# Designing a nanobody against bacterial Immunity protein 51

Target sequence, Immunity protein 51: MSKQNFEETIKPFFWIDHEDSASVCLNVGEYKTEIFETRAEEGFEGNGYDWASLAKVFLEEKQPNLAEIINFDPEGSMYCVYSSDKEALKEFSLKFKEACENEVLINDLFSRAELD

Starting nanobody, numbered sequentially along the chain: EVQLLESGGGEVQPGGSLRLSCAASGFTFSGYRMSWYRQAPGKQREWVSVIYIRGGTDYAESVKGRFTISRDNAKNTLYLQMSSLRAEDTAVYYCAREQIINRELIVDSWGQGTLVTVKP

A model of the two together, with the target as the first chain:
């Protein structure tokens, strides 16, 4: 998959490059915010930490072989994952984007996310 | 006012070691990705290493295994421990604060640099 095709496919997530390392980020607050509303009474706001908690469930349950390779660096306003293994990062990001577009799957995964 | 002040540069023999420091002020240091860049005479400034907000690190292939980036958030200080230095590591080293704006990584603040010279 070409770099432009990959980046377009994962939108609104976006790719950040440091040559031998990369990260994939999301500015939170617009994309799929309804996911986090289902547990708002517990304190989920849909911030970058909440997105990372959801993505960790996905990583552990759907792509456990990437668990030692994919790293999270969230902020309040931004979800971020990074790796020096760019191909693994691309695979993770494509599959996580697919999961986010699957309402039944993503809501099921979110039911097991830990706050903070 | 954001300020980044590098120190620790100097002359060293091949195979030697140096530790660079970057004193940061004017912002919440712990909330930013921080990087080292370097610029050899006549060359473009190049990325060396990044330390992420939660402490993870990544390196340019040319320095991996020889350089270690670290941060002390209590002291607002970024470090670069350089070992097994080579002539090609001769450069001015810059501390950099990174920010992501409009889906792009930018360096929005640079230090003035500290010179590292590895004698041939």
């Amino acid at each position: 998959m070409s770099k432009q095709n990959f980046e377009e496919t994962i939108k609104p997530f976006f790719w950040i490059d440091h040559e031998d390392s990369a990260s994939v980020c999301l500015n939170v607050g617009e994309y799929k915010t309804e996911i986090f509303e289902t547990r708002a009474e517990e304190g989920f706001e849909g911030n970058g930490y909440d997105w990372a908690s959801l993505a960790k469930v996905f990583l552990e349950e759907k792509q456990p072989n990437l668990a030692e390779i994919i790293n999270f660096d969230p902020e309040g306003s931004m979800y971020c994952v990074y790796s020096s293994d760019k191909e693994a990062l691309k695979e993770f990001s494509l599959k996580f984007k697919e999961a986010c577009e699957n309402e039944v799957l993503i809501n099921d995964l979110f039911s097991r996310a830990e706050l903070d | 006012e954001v300020q980044l002040l590098e120190s620790g540069g100097g002359e060293v023999q091949p195979g030697g070691s140096l530790r660079l420091s970057c004193a940061a002020s004017g912002f919440t240091f712990s909330g930013y990705r921080m990087s080292w860049y370097r610029q050899a005479p006549g060359k473009q400034r190049e990325w060396v290493s990044v330390i992420y907000i939660r402490g993870g690190t990544d390196y340019a292939e040319s320095v991996k295994g020889r350089f270690t980036i670290s941060r002390d958030n209590a002291k607002n200080t970024l470090y670069l421990q350089m070992s097994s230095l080579r002539a090609e590591d001769t450069a001015v080293y810059y501390c950099a604060r990174e920010q992501i704006i409009n889906r792009e990584l930018i360096v929005d603040s640079w230090g003035q640099g500290t010179l590292v010279t590895v004698k041939p």

All structures and binding effects described here were computed, and none was measured.

## CDR2 position 52 and CDR3 position 104

Step 1. With the starting nanobody as the baseline, Y52->H sharply lowered predicted affinity. In CDR2, Y52 had rested against target D73 and Y82, whereas the histidine variant could not be placed reliably on the target. The smaller, more polar ring was probably a poor substitute on that surface.

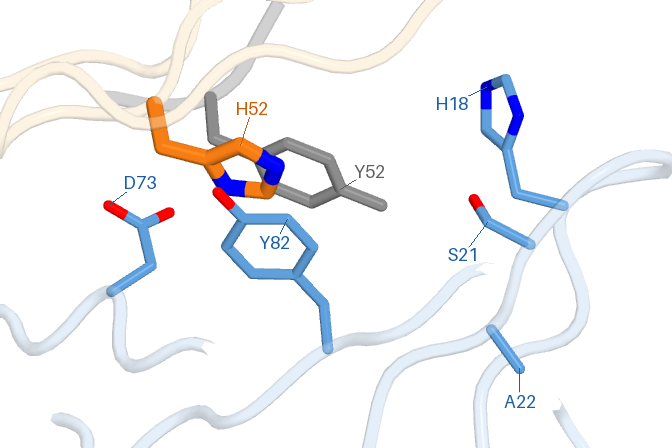
Y52->H near target H18, S21, D73 and Y82, with the old side chain in gray, the new one in orange and target residues in blue. Dashes in these pictures mark polar contacts in a single prediction; some don't hold up in repeat predictions, and the text doesn't count them.

Step 2. Introducing E104->M gave a steep decline in modelled binding. E104 in CDR3 had only grazed target I16, yet with methionine no dependable binding mode emerged. So faint a contact did not explain the loss.

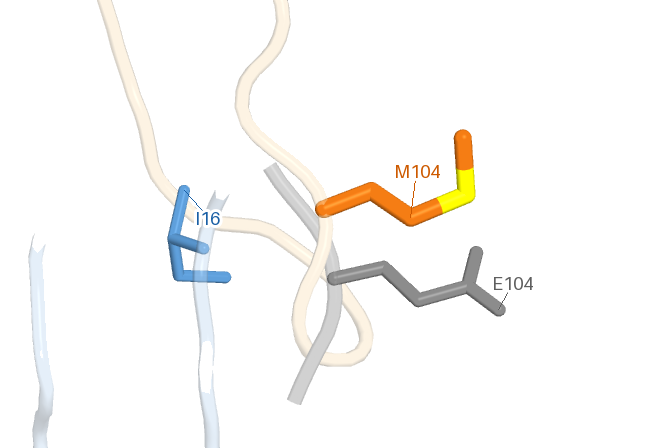
E104->M beside target I16.

Step 3. Incorporating E104->G was predicted to reduce affinity greatly, and the complex was again uncertain. Since neither a hydrophobic side chain nor the absence of one was tolerated, the glutamate may have mattered more for the shape of CDR3 than for touching target I16.

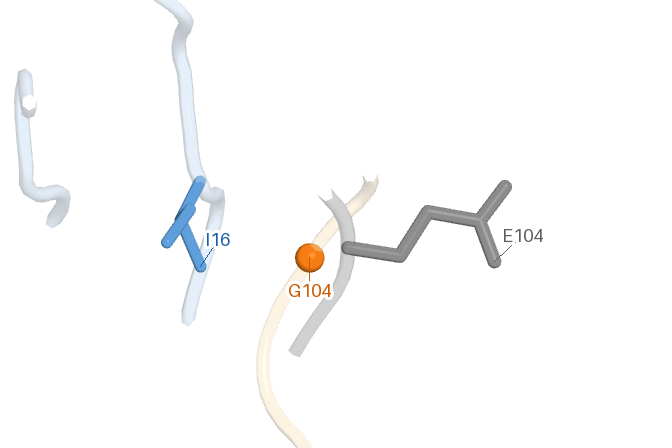
E104->G beside target I16.

## CDR2 against target D73 and Y82

Step 4. R54->S was likely beneficial for binding, relative to the baseline. The arginine had lain against target D73 and P74, with a backbone hydrogen bond to D73. Serine gave up the P74 contact but kept the rest, and its hydroxyl also hydrogen-bonded to D73. A short polar group appeared to suit this target loop better than a long, flexible one, even one of complementary charge. The variant became the baseline.

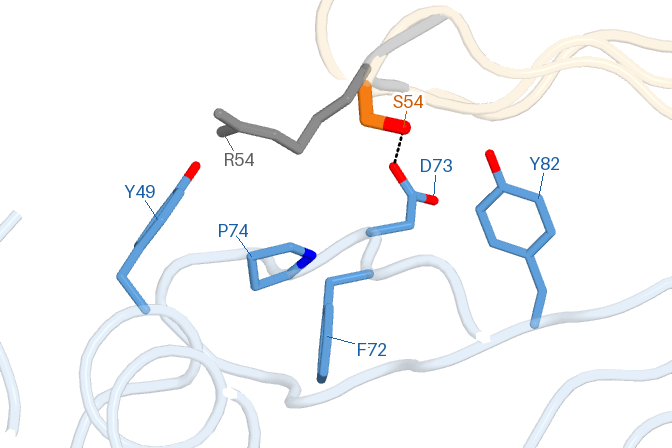
R54->S with target F72, D73, P74 and Y82.

Step 5. Against the new baseline, S54->Y lowered computed affinity by a wide margin. The serine's close fit to target D73 gave way to a complex with no trustworthy arrangement. Tyrosine also has a hydroxyl, but at the far end of a bulky ring, where it presumably could not do the same job.

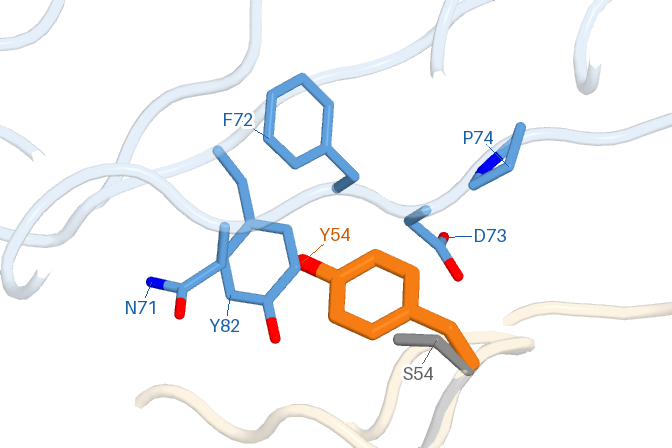
S54->Y overlaid on the baseline pose, near target N71, F72, D73 and P74.

Step 6. Introducing S54->Y/D58->L brought a large decline in predicted binding. In the baseline, S54 had hydrogen-bonded to target D73, and D58, also in CDR2, to target S21. The variant had no convincing placement. Because the tyrosine alone had been so damaging, the result said little about leucine at 58.

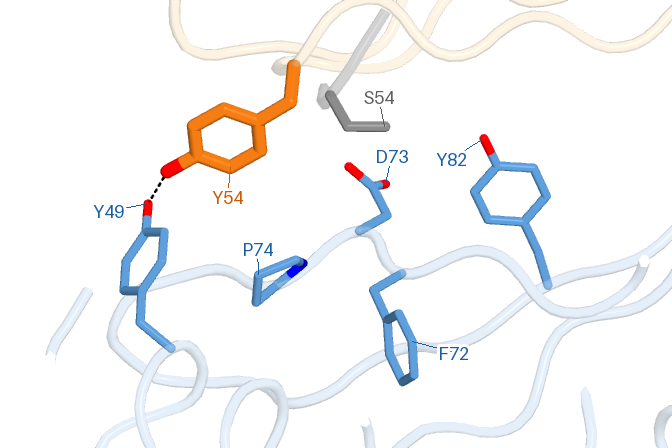
The S54->Y edit with target Y49, F72, D73, P74 and Y82.

Step 7. Incorporating Y52->F was expected to reduce affinity severely. In this baseline, Y52 hydrogen-bonded to target S21 as well as lying against target D73 and Y82. Phenylalanine lacks only the hydroxyl, yet the nanobody no longer docked with any certainty, which suggested that this group helped position CDR2.

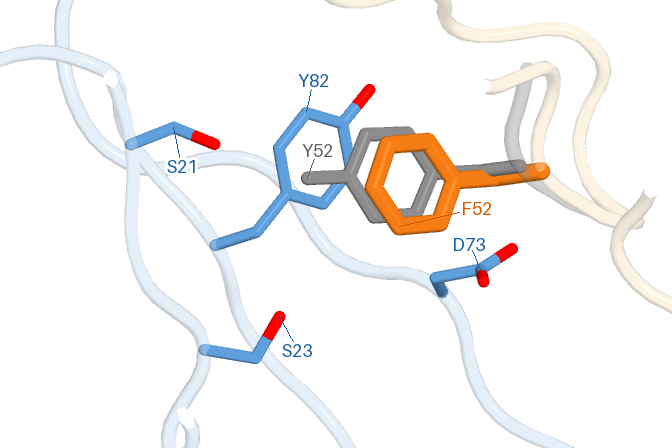
Y52->F among target S21, S23, D73 and Y82.

## The CDRs across the target's strands

Step 8. R33->E/I100->N was likely very detrimental to binding. R33 in CDR1 had formed a hydrogen bond to target S23 and a salt bridge with target D73, while I100 in CDR3 had covered the hydrophobic target residues F14, I16 and M78. No reliable complex was found for the variant. Placing a negative charge near an aspartate and placing an amide on a nonpolar patch were both plausible causes, and the step did not separate them.

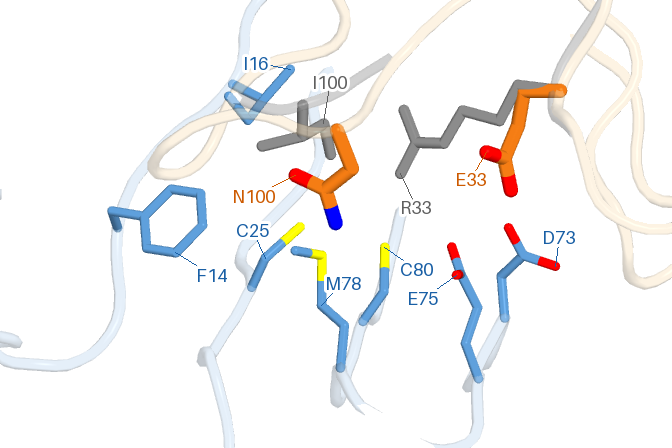
R33->E/I100->N overlaid on the baseline pose, with target F14, I16, D73 and M78.

Step 9. Compared with the baseline, D58->I/R103->E raised predicted affinity. At position 58, isoleucine gave up the aspartate's hydrogen bond to target S21 but made broader contact, across target S21, Y82 and S84. In CDR3, E103 leaned on target F14 as the arginine had.

The surrounding interface also shifted. Framework Y37 gained a hydrogen bond to target H18, and framework W47 met target D20. Binder V50 and E98 lost their interactions with target H18, and binder R33 lost its salt bridge. The wider packing at 58 may have contributed to the gain, but neither edit was tested alone. Both were carried forward.

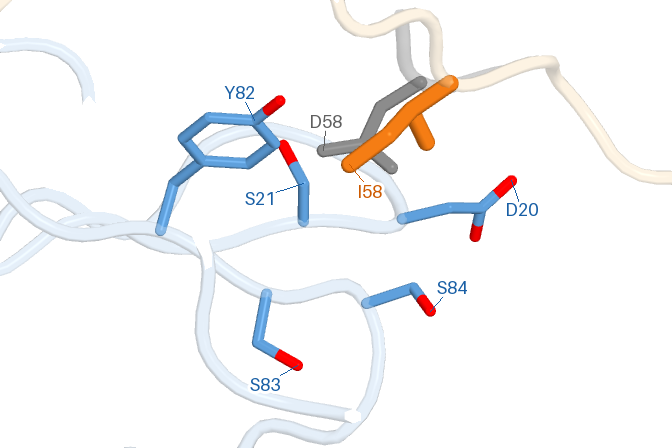
The D58->I edit with target D20, S21, Y82, S83 and S84.

Step 10. Introducing Y52->I/Y59->R produced a major decline in modelled binding and left the binding mode unresolved. Isoleucine removed both the ring that had met target D73 and Y82 and the hydroxyl that had reached target S21. Y59 in CDR2 had merely brushed target D20. Earlier steps made position 52 the likelier cause, although the arginine could have contributed.

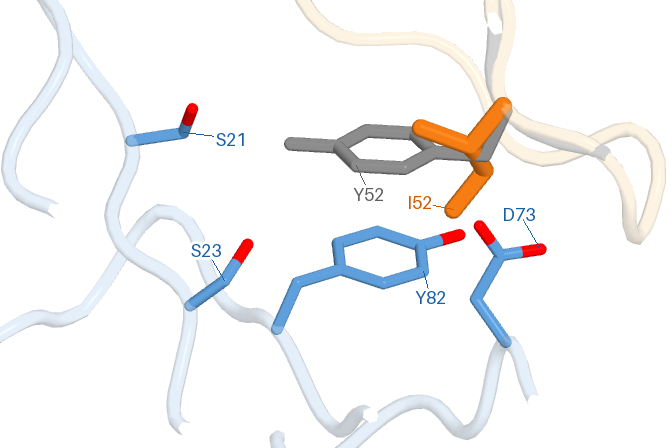
The Y52->I edit overlaid on the baseline pose, near target S21, S23, D73 and Y82.

Step 11. Incorporating R33->N/Y52->L was predicted to cut affinity heavily, with no credible docked arrangement. By then, R33 made only light contact with target S23, D73 and C80, while Y52 still bonded to target S21 and lay against D73 and Y82. Leucine offered neither a flat ring nor a hydroxyl, which may have been enough to explain the loss. The effect of shortening residue 33 remained unknown.

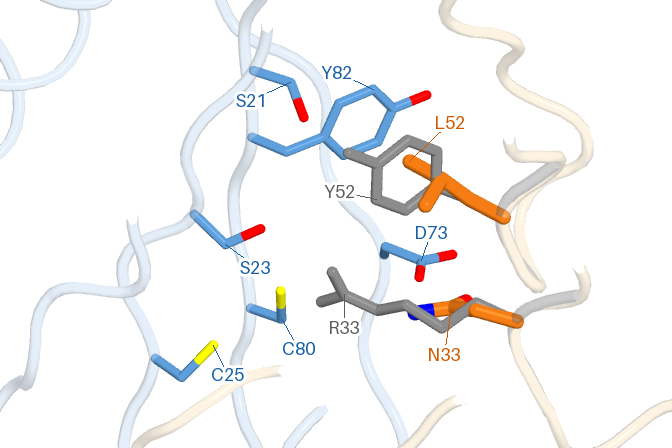
R33->N/Y52->L overlaid on the baseline pose, with target S21, S23, D73, C80 and Y82.

Step 12. Y52->F, now made on the baseline containing I58 and E103, was likely detrimental to binding, though less so than in step 7. This time the modelled ring stayed against target D73 and Y82, without the hydrogen bond to target S21. The bonds from binder Y37 to target H18 and from binder S54 to the backbone of target F72 also disappeared. Ring packing alone seemed insufficient to keep the interface fully seated.

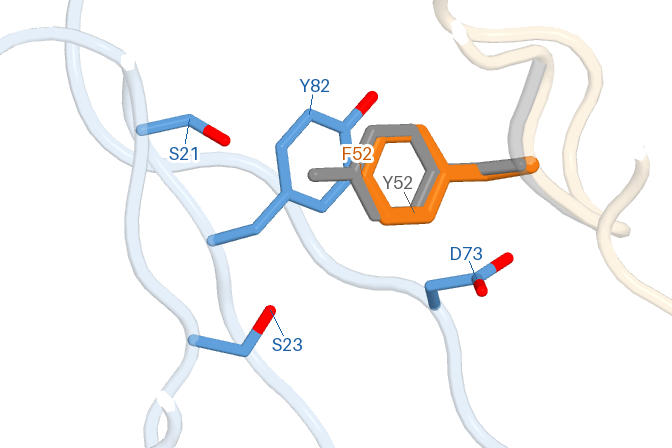
Y52->F with target S21, S23, D73 and Y82.

Step 13. Relative to the baseline, S54->K/Y59->N lowered computed affinity. Lysine kept the backbone hydrogen bond to target D73, but lost the serine's packing there and its side-chain bonds to D73 and the target F72 backbone. Binder Y52 also let go of target S21. N59 skimmed target D20 much as the tyrosine had, so the contacts pointed toward position 54, where a positive charge apparently did not make up for the serine.

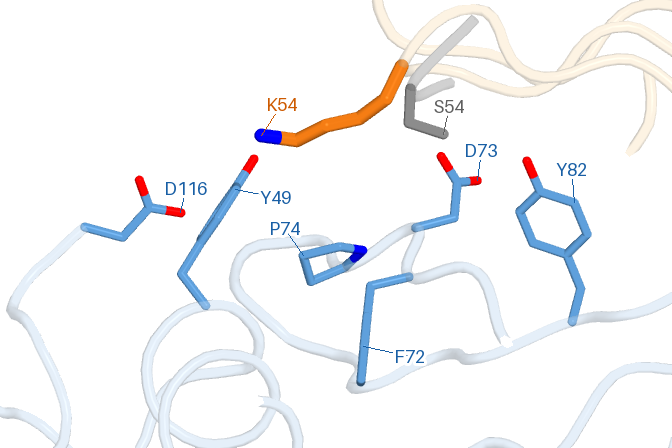
The S54->K edit with target Y49, F72, D73, P74 and D116.

## The rim of the interface

Step 14. Introducing G31->A gave no appreciable shift in predicted binding. G31 in CDR1 had been just within reach of target E75, and alanine made no lasting contact. Binder L105 also lost its contact with target I16, at no evident cost. The baseline kept its glycine.

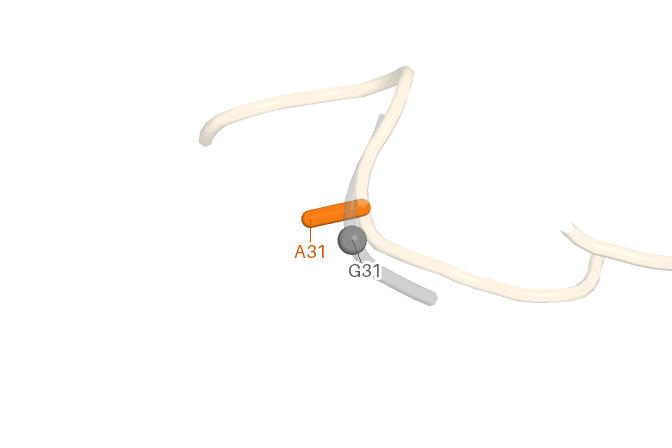
G31->A, with no target residue near enough to be drawn.

Step 15. Incorporating D108->H was predicted to boost affinity. Neither residue at this CDR3 position touched the target consistently, and the only change noted elsewhere was that framework W47 moved off target H18. The contacts therefore did not explain the gain, although an indirect effect on charge or loop shape was possible. H108 joined the baseline.

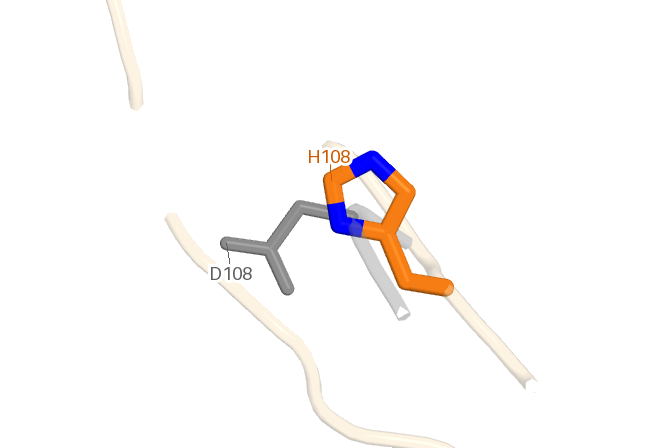
D108->H, with no target residue close enough to appear.

Step 16. G56->L was likely strongly detrimental to binding. G56 in CDR2 had made only glancing contact with target Y82, and the leucine variant could not be positioned with confidence. There may have been no room for a large side chain, or the loop may have needed the backbone freedom of glycine.

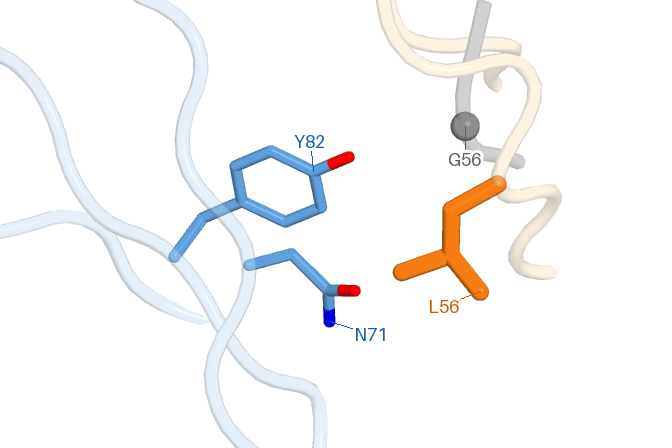
G56->L near target N71 and Y82.

## CDR3 against target F14 and M78

Step 17. Set against the baseline, I100->F lowered predicted affinity drastically. Isoleucine had sat on target F14 and M78. Phenylalanine kept M78 and reached target I16 and C25, but lost F14. Hydrophobicity alone was apparently not enough, and the compact, branched side chain probably fitted this patch better than a ring.

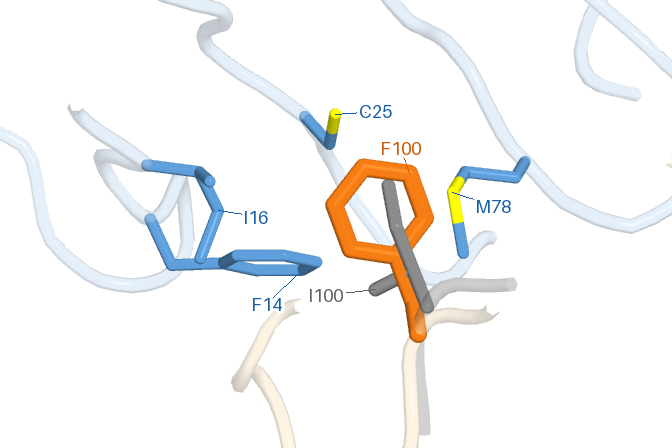
I100->F with target F14, I16, C25 and M78.

## The interface as a whole

The best design was the baseline established in step 15. It carried R54->S/D58->I/R103->E/D108->H and was predicted to bind far better than the starting nanobody.

Final sequence: EVQLLESGGGEVQPGGSLRLSCAASGFTFSGYRMSWYRQAPGKQREWVSVIYISGGTIYAESVKGRFTISRDNAKNTLYLQMSSLRAEDTAVYYCAREQIINEELIVHSWGQGTLVTVKP

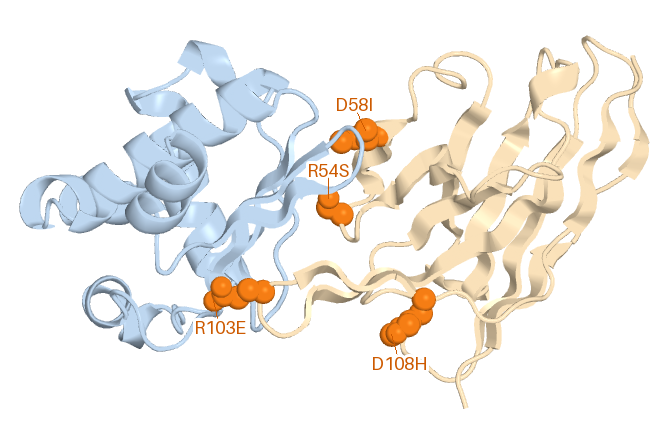
The final complex, with the target in pale blue, the nanobody in pale orange and the side chains that differ from the start as orange spheres.

The predictions favored a binder whose CDR2 fitted closely around target D73 and Y82. Position 52 called for tyrosine, with its ring on those residues and its hydroxyl bonded to target S21. Position 54 did best with a small hydrogen-bonding side chain, serine, which engaged target D73 and the backbone of F72. In the final model, binder I53 added a backbone bond to target D73, and binder R33 formed a salt bridge with that aspartate and a hydrogen bond to target S23. R33 was never edited alone, so its own weight was uncertain.

On the target's strands, the predictions preferred a branched aliphatic residue, isoleucine, at binder position 100, against target F14 and M78. Binder L105 covered target I16 and H18, framework Y37 bonded to target H18, and framework W47 lay on target E19 and D20. Binder I58 and E103 were favored as a pair, and H108 was favored without any steady contact.

The predictions argued against replacing binder Y52, even with phenylalanine, against long or bulky residues at 54, and against phenylalanine at 100. They also favored leaving G56 and E104 alone, since both proved sensitive to the edits tried despite having little contact with the target.